Reshaping an antibody interface against a Coat F domain protein

The target was a Coat F domain-containing protein from Paenibacillaceae. Its binding site was a mostly helical surface that mixed hydrophobic and charged side chains.

Target sequence: MPITAKELEYIADSMSNEDLLIKQCTAAAASCTNPQIQQVLLHQSQVHMQHYQALLNCLQQHQAIAPTQPQS

Starting antibody Fv: VH: QVQLVQSGAEVKKPGSSVKVSCKASGYPFNFLAISWVRQAPGQGLEYLGIIVLIPDIKNYNEKFKGRVTITADKSTSTAYMELSSLRSEDTAVYYCARRLSDSGPDGVGDAVWGQGTMVTVSS VL: DVVMTQSPLSLPVTLGQPASISCRSSQSLVDSYGDNLLYWFQQRPGQSPRRLIYEGSNRDSGVPDRFSGSGSGTDFTLKISRVEAEDVGVYYCMQAIQVSTTFGQGTKLEIK

Predicted starting complex, target first:
Amino acid sequence: MPITAKELEYIADSMSNEDLLIKQCTAAAASCTNPQIQQVLLHQSQVHMQHYQALLNCLQQHQAIAPTQPQS
Amino acid sequence: QVQLVQSGAEVKKPGSSVKVSCKASGYPFNFLAISWVRQAPGQGLEYLGIIVLIPDIKNYNEKFKGRVTITADKSTSTAYMELSSLRSEDTAVYYCARRLSDSGPDGVGDAVWGQGTMVTVSS
Amino acid sequence: DVVMTQSPLSLPVTLGQPASISCRSSQSLVDSYGDNLLYWFQQRPGQSPRRLIYEGSNRDSGVPDRFSGSGSGTDFTLKISRVEAEDVGVYYCMQAIQVSTTFGQGTKLEIK
Repeated sequence: MPITAKELEYIADSMSNEDLLIKQCTAAAASCTNPQIQQVLLHQSQVHMQHYQALLNCLQQHQAIAPTQPQS
Repeated sequence: QVQLVQSGAEVKKPGSSVKVSCKASGYPFNFLAISWVRQAPGQGLEYLGIIVLIPDIKNYNEKFKGRVTITADKSTSTAYMELSSLRSEDTAVYYCARRLSDSGPDGVGDAVWGQGTMVTVSS
Repeated sequence: DVVMTQSPLSLPVTLGQPASISCRSSQSLVDSYGDNLLYWFQQRPGQSPRRLIYEGSNRDSGVPDRFSGSGSGTDFTLKISRVEAEDVGVYYCMQAIQVSTTFGQGTKLEIK
């Protein structure tokens, strides 16, 4: 099923958001001294890593099955 | 705020190639979808292609039949469009643009166009 | 490819009067989510294009409310309720139902 131009751009922007959240949660966890808060932040970083991978898989799946044209 | 800054005007002979650059700032470059659009003098807008760096997706307008090559350089946050086998009808302003068709998640910025690059093909 | 047809191609308007631009597509622009993937751009003389309307009827940030988009499926309209001097330029519709997007021919708006 072919992807729309909107979907291509939206998924790319969504991956950018997830990447930012991974980095922010990881950095916050690294500077945090409260162990319970640190564990929440590390867990959130893992959740966002899963979302990022799901978005990447979505693009790769459409890349593999979408009609393509010769590239230079 | 995302900005797209393009290379300067070019004068080329028929049969040669041109490579236009589009340097991006204000957004993580790996996740930009950069479109290329041209406009011949006194005429309308024409889509050339799009690149998404991760996972390296490219789409080209079939009209150009492999004369267009779109690439990117992560180290300089710069996208490139190369048009080969130039003809006089390729004389146009070439634009790069972001978010032509997406209203996306909050915080990723608005639709943005580069300033345009005039390419003149003269015999 | 999806063909986009604009009318009129030339639109002289008296300052302060309304203007209306039509865009028709050769196929439905409704995606699987029910959204109309139709976009309007303004190009003022000597400038890069600027997006005005996304997905049929939504104004981009900073676009005056005298601009409105309407329509669905294959027939779309851009309206300017009261034309101002800064509205001079060329207006393009664009479809995004395909990755290989296409634009209408453009409508040149002039003050007469």

Antibody residues carry the prefix HC (heavy chain) or LC (light chain), target residues have none, and numbering is sequential along each chain. The site included hydrophobic L8, M15 and L59, acidic E9, D13 and D19, and basic K6. All structures and binding effects here were computed, not measured.

The first step, HC F31H, HC R99I, HC V108G and LC S100P, was predicted to be very harmful. HC F31 had rested against M15, S16, D19 and Y52, and HC R99 had formed a salt bridge with D13, which isoleucine cannot do. The variant could not be placed reliably on the target, so the cause remained uncertain.

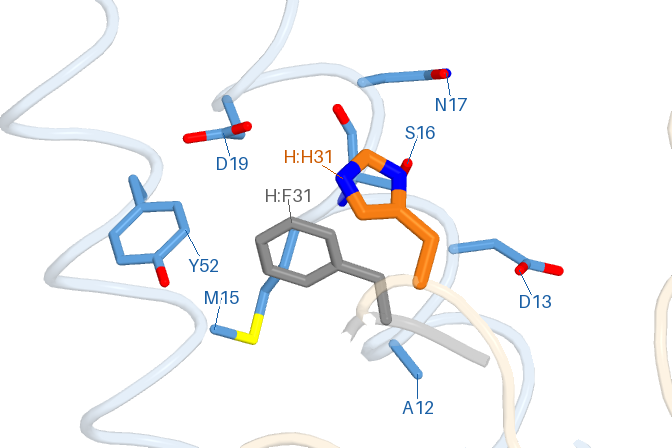
HC F31H near M15, S16, D19 and Y52, with the variant laid onto the earlier pose (old side chain gray, new orange, target residues blue). These views use one predicted model apiece and draw its polar contacts as dashes; the text counts only contacts that most of the models share.

Returning to the start, HC Y27I, HC P55L and HC R98Y were predicted to be harmful. HC I27 lost the tyrosine's hydrogen bonds to D13 and S16, while HC L55 kept the proline's contacts. HC Y98 offered D13 a hydrogen bond in place of a salt bridge, and the bridge from HC R99 also disappeared. Poorer pairing of D13 was a plausible cost.

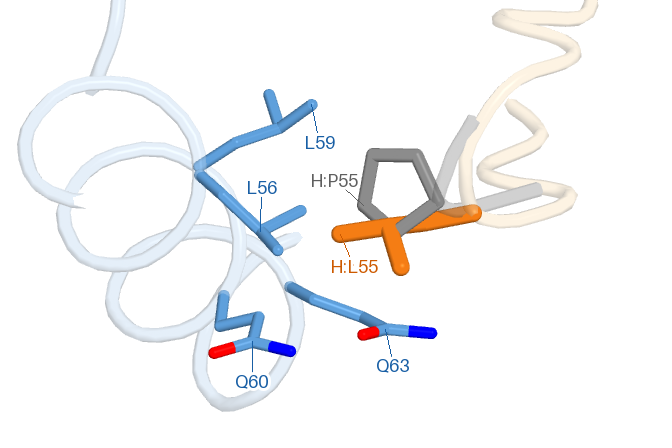
HC P55L beside L56, L59, Q60 and Q63.

The prediction for HC R98T, LC I97V and LC V99I was also harmful. LC I99 reached L8 as well as I3, and LC V97 remained peripheral. However, the short, neutral HC T98 gave up the salt bridge to D13, and in the shifted pose HC Y27 lost its hydrogen bond to that residue. These losses may have outweighed the added packing.

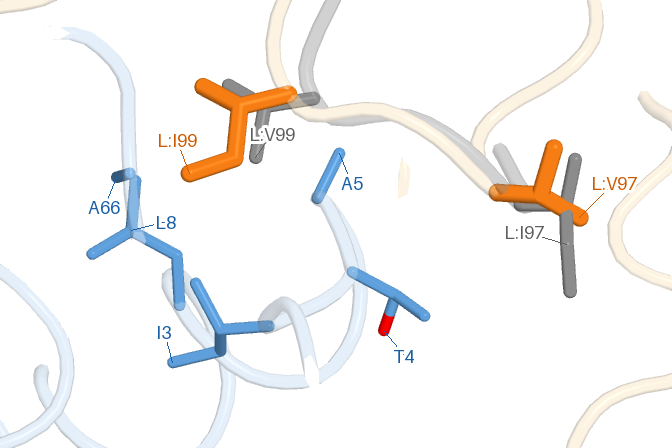
LC V99I and LC I97V near I3, T4 and L8.

Together, HC Y27R, HC S35T, HC S101T and LC V99T were predicted to be harmless, with no clear gain. HC T101 retained a hydroxyl and the serine's contacts with A5, K6 and E9. HC R27 lost the tyrosine's hydrogen bonds, perhaps offset by new ones from LC T99 and LC Q98 to the backbones of I3 and A5. The start remained the best design so far.

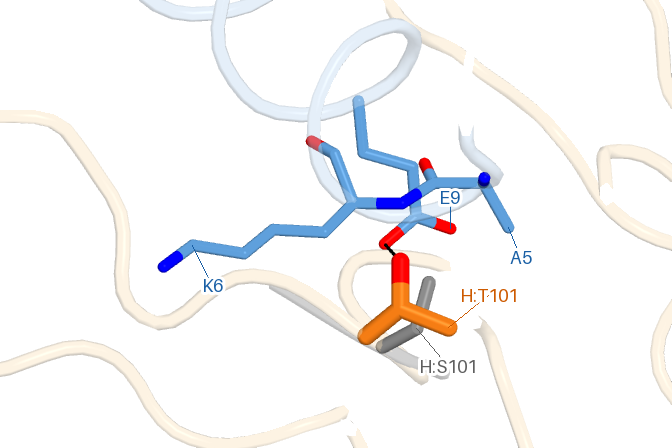
HC S101T beside A5, K6 and E9.

The next step, HC F31H, HC I54V and HC I57Y, was predicted to be helpful. HC H31 preserved ring packing against M15, S16 and Y52 and added a hydrogen bond to Y52, which a phenylalanine side chain cannot make. HC Y57 lay against L8 and Q63 but lost L59, and HC V54 only grazed the target. A polar ring may have suited the partly polar surface near Y52, although no replacement was tested alone. All three were carried forward.

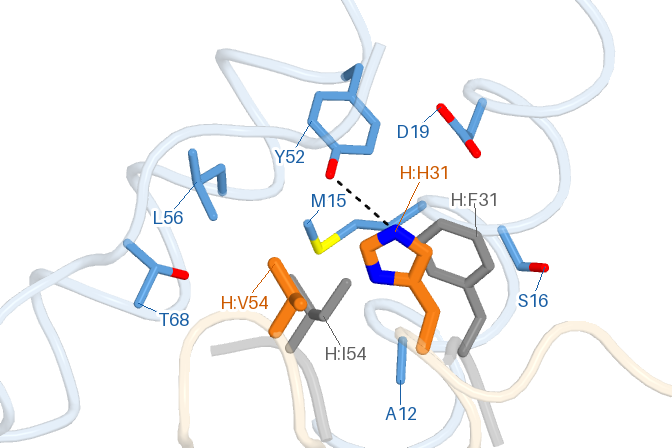
HC F31H and HC I54V near M15, S16, D19 and Y52.

Against this new best, HC H31F, HC D56N and HC P105D were predicted to be harmful. The pose moved, and the restored phenylalanine lay against S16, N17 and L20, without the histidine's contacts to M15 and Y52. HC Y27 also lost its bond to D13. The other two new side chains made little or no contact.

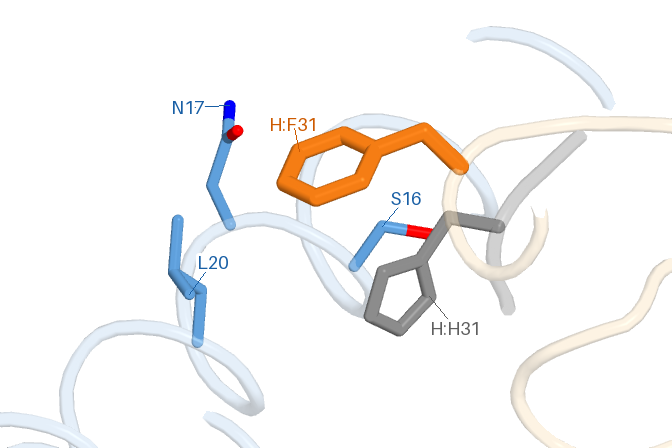
HC H31F near S16, N17 and L20, with the old binder laid onto the new pose.

A strongly harmful effect was predicted for HC Y27F, HC D102L, HC G104A and LC Y33F. Lacking the hydroxyl, HC F27 no longer bonded to D13, and HC L102 met A5 instead of E9. LC F33 gained packing against K6 and Y10, but the antibody shifted and HC H31 left M15 and Y52, apparently a poor exchange.

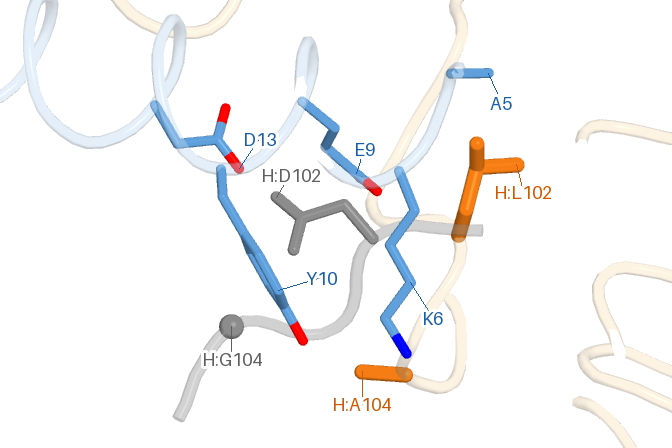
HC D102L and HC G104A near A5, E9, Y10 and D13.

The combination of HC A33N, HC P55A, HC D102G and HC A111P was predicted to be helpful. The amide of HC N33 made a hydrogen bond to E9, which alanine had only brushed. HC G102 removed a negative charge near D13, probably easing repulsion. As the pose changed, HC A55 settled against M15, whereas proline had touched L56, L59 and Q60. HC H31 now bonded to D19, and HC V52 regained L8, although HC Y27 lost its contacts. HC P111 had no stable target partner. The gain belonged to the group, and all four replacements were kept.

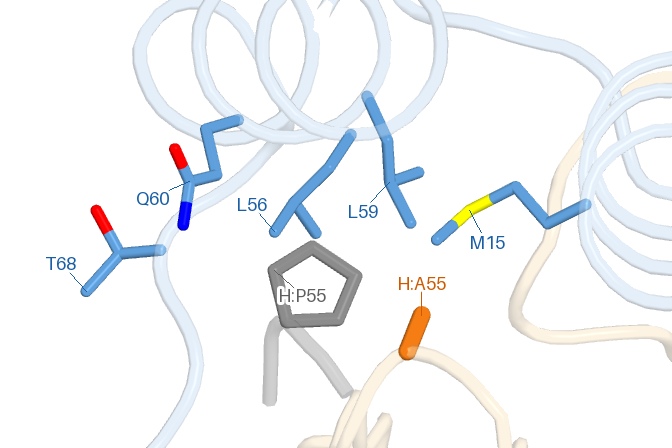
HC P55A with M15, L56, L59 and Q60.

On that background, HC H31N, HC A55Y and LC I97N were predicted to be very harmful. HC N31 still bonded to D19, but the bulky HC Y55 traded M15 for L56 and L59. HC Y57 lost L59, and HC R99 lost a salt bridge it had acquired with E9. These indirect losses may have mattered, though with other contacts gained, the size of the penalty was unexplained.

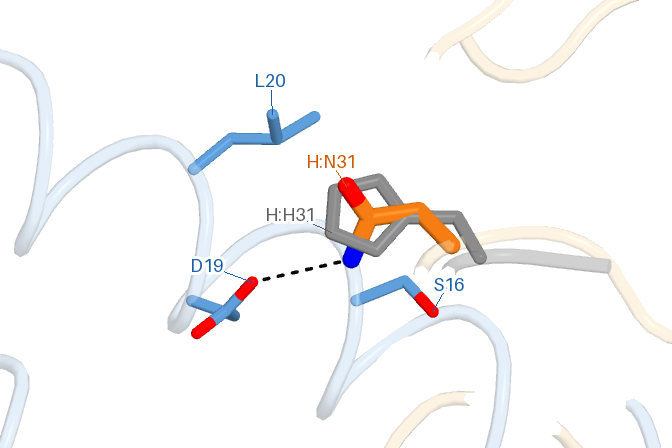
HC H31N beside S16, D19 and L20.

For HC Y57K, HC N59G and LC D31M, the predicted effect was severely harmful. HC Y57 had spanned L8, L59 and Q63 in the best design so far, whereas lysine engaged only Q63. Uncovering the two leucines probably cost more than LC M31 recovered against T4. Neither HC N59 nor its replacement held a lasting contact.

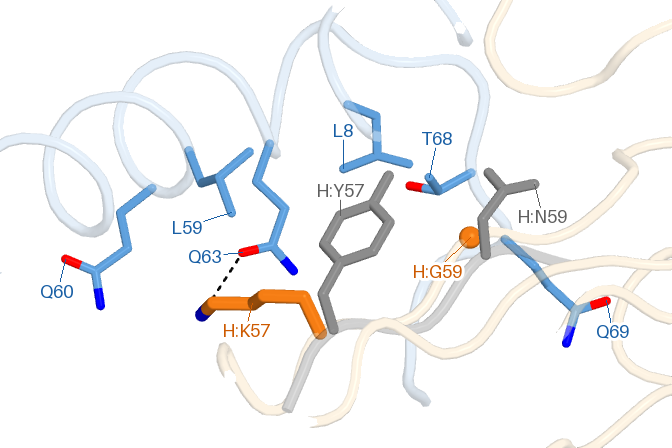
HC Y57K and HC N59G near L8, L59 and Q63.

The replacements HC H31L, HC V52W and LC L37E were predicted to be highly harmful, and no dependable pose emerged. HC V52 had fitted against L8 and A12, where tryptophan may have been too large. HC H31 had bonded to D19 and LC L37 had touched T4 and K6, so any of the three could have contributed.

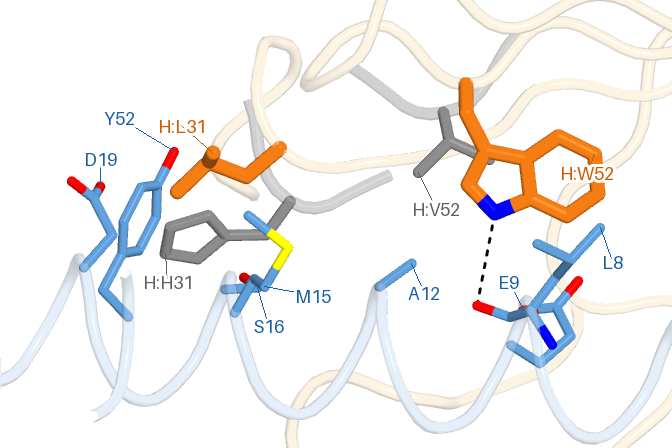
HC V52W and HC H31L with L8, A12, S16 and D19.

A step combining HC H31L, HC V54E and LC D35W was predicted to be harmful. HC L31 touched D19 but could not hydrogen-bond to it. HC E54 lost the valine's packing against A12 and M15, a nonpolar patch likely to disfavor a charge, along with a backbone hydrogen bond to Y52. LC W35 gave up the salt bridge with K6.

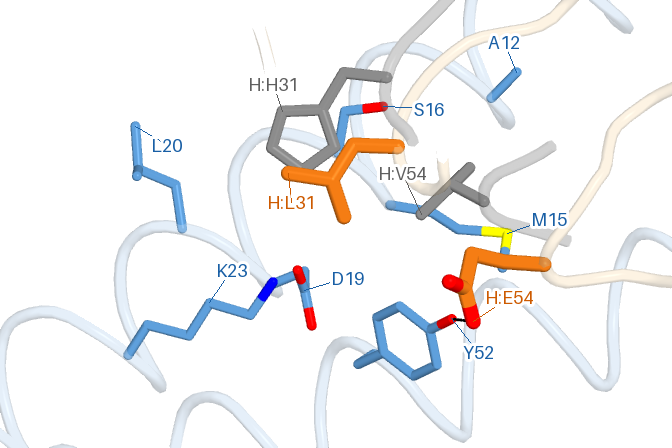
HC H31L and HC V54E near A12, M15, D19 and Y52.

HC H31R, HC V52E, LC D31Y and LC V99S together gave a very harmful prediction. Without a trustworthy pose, the new contacts were unknown. Both valines had lain against L8, however, so charged or polar replacements may have left this hydrophobic patch poorly matched.

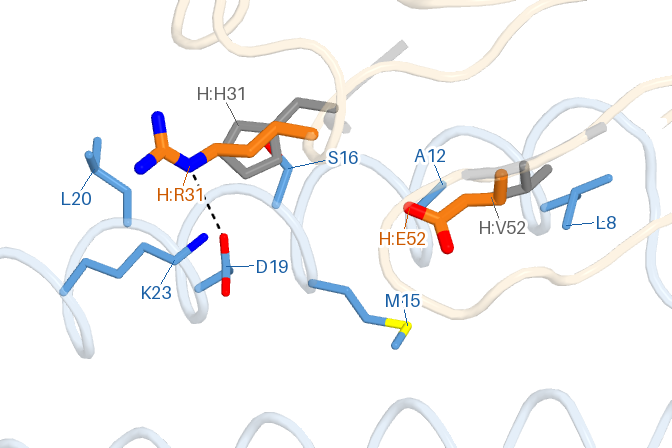
HC H31R and HC V52E with L8, A12, S16 and D19.

Introducing HC V54F, HC Y57L and LC Y33E was predicted to be strongly harmful. HC F54 kept A12 and M15 and reached L59, but lost the backbone bond to Y52, and in the altered pose HC A55 left M15. HC L57 retained only Q63, suggesting that hydrophobicity alone could not replace the tyrosine's shape. LC E33 lost a faint contact with E7, possibly through charge repulsion.

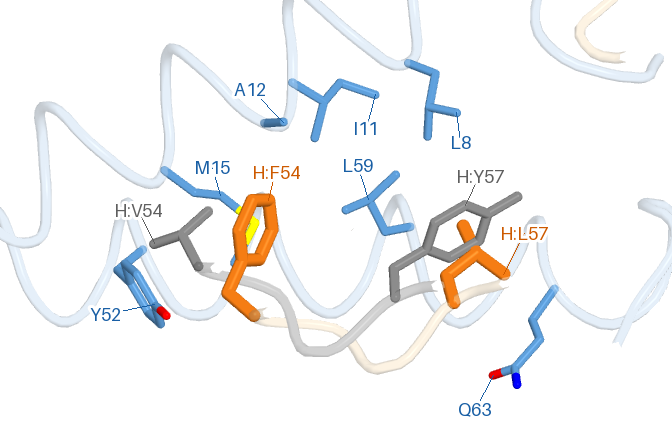
HC V54F and HC Y57L among L8, A12, M15, L59 and Q63.

HC N30S, HC S101A and LC T101L were predicted to be helpful and were kept. HC A101 packed against A5, where serine had only skimmed A5 and E9. HC S30 and LC L101, like their predecessors, lightly touched D19 and A5, respectively. A snug fit between two alanines may have helped, but these small changes did not clearly explain the gain.

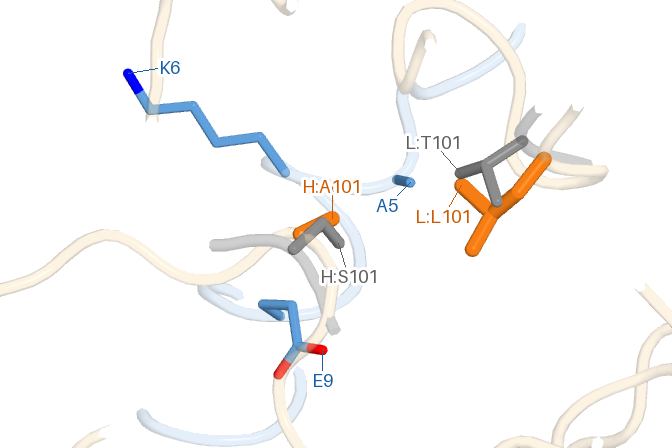
HC S101A and LC T101L near A5, K6 and E9.

This design was the best overall, with a confidently modelled interface and predicted binding far better than at the start. It carried HC N30S, HC F31H, HC A33N, HC I54V, HC P55A, HC I57Y, HC S101A, HC D102G, HC A111P and LC T101L.

Final design: VH: QVQLVQSGAEVKKPGSSVKVSCKASGYPFSHLNISWVRQAPGQGLEYLGIIVLVADYKNYNEKFKGRVTITADKSTSTAYMELSSLRSEDTAVYYCARRLAGSGPDGVGDPVWGQGTMVTVSS VL: DVVMTQSPLSLPVTLGQPASISCRSSQSLVDSYGDNLLYWFQQRPGQSPRRLIYEGSNRDSGVPDRFSGSGSGTDFTLKISRVEAEDVGVYYCMQAIQVSLTFGQGTKLEIK

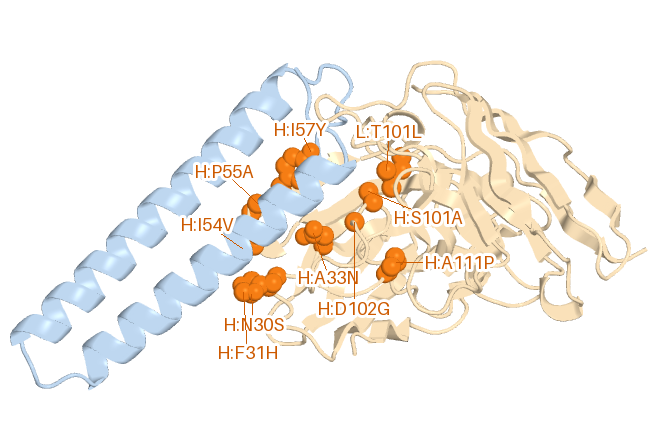
The final complex, with the target pale blue, the antibody pale orange and side chains that differ from the start as orange spheres.

For this target, the predictions favored compact nonpolar side chains over I3, A5, L8, A12 and M15, supplied by HC I50, HC V52, HC V54, HC A55, HC A101 and LC V99, with the aromatic HC Y57 spanning L8, L59 and Q63. Around them, they favored partners for the target's charges: hydrogen bonds from HC H31 to D19 and HC N33 to E9, a positive HC R99 between E9 and D13, and acidic LC D35 and LC E55 beside K6. Because replacements came in groups, these preferences remained inferences. The predictions generally disfavored bulk or charge at HC V52 and HC V54, replacing HC H31 or HC Y57, and removing salt bridges to E9, D13 or K6.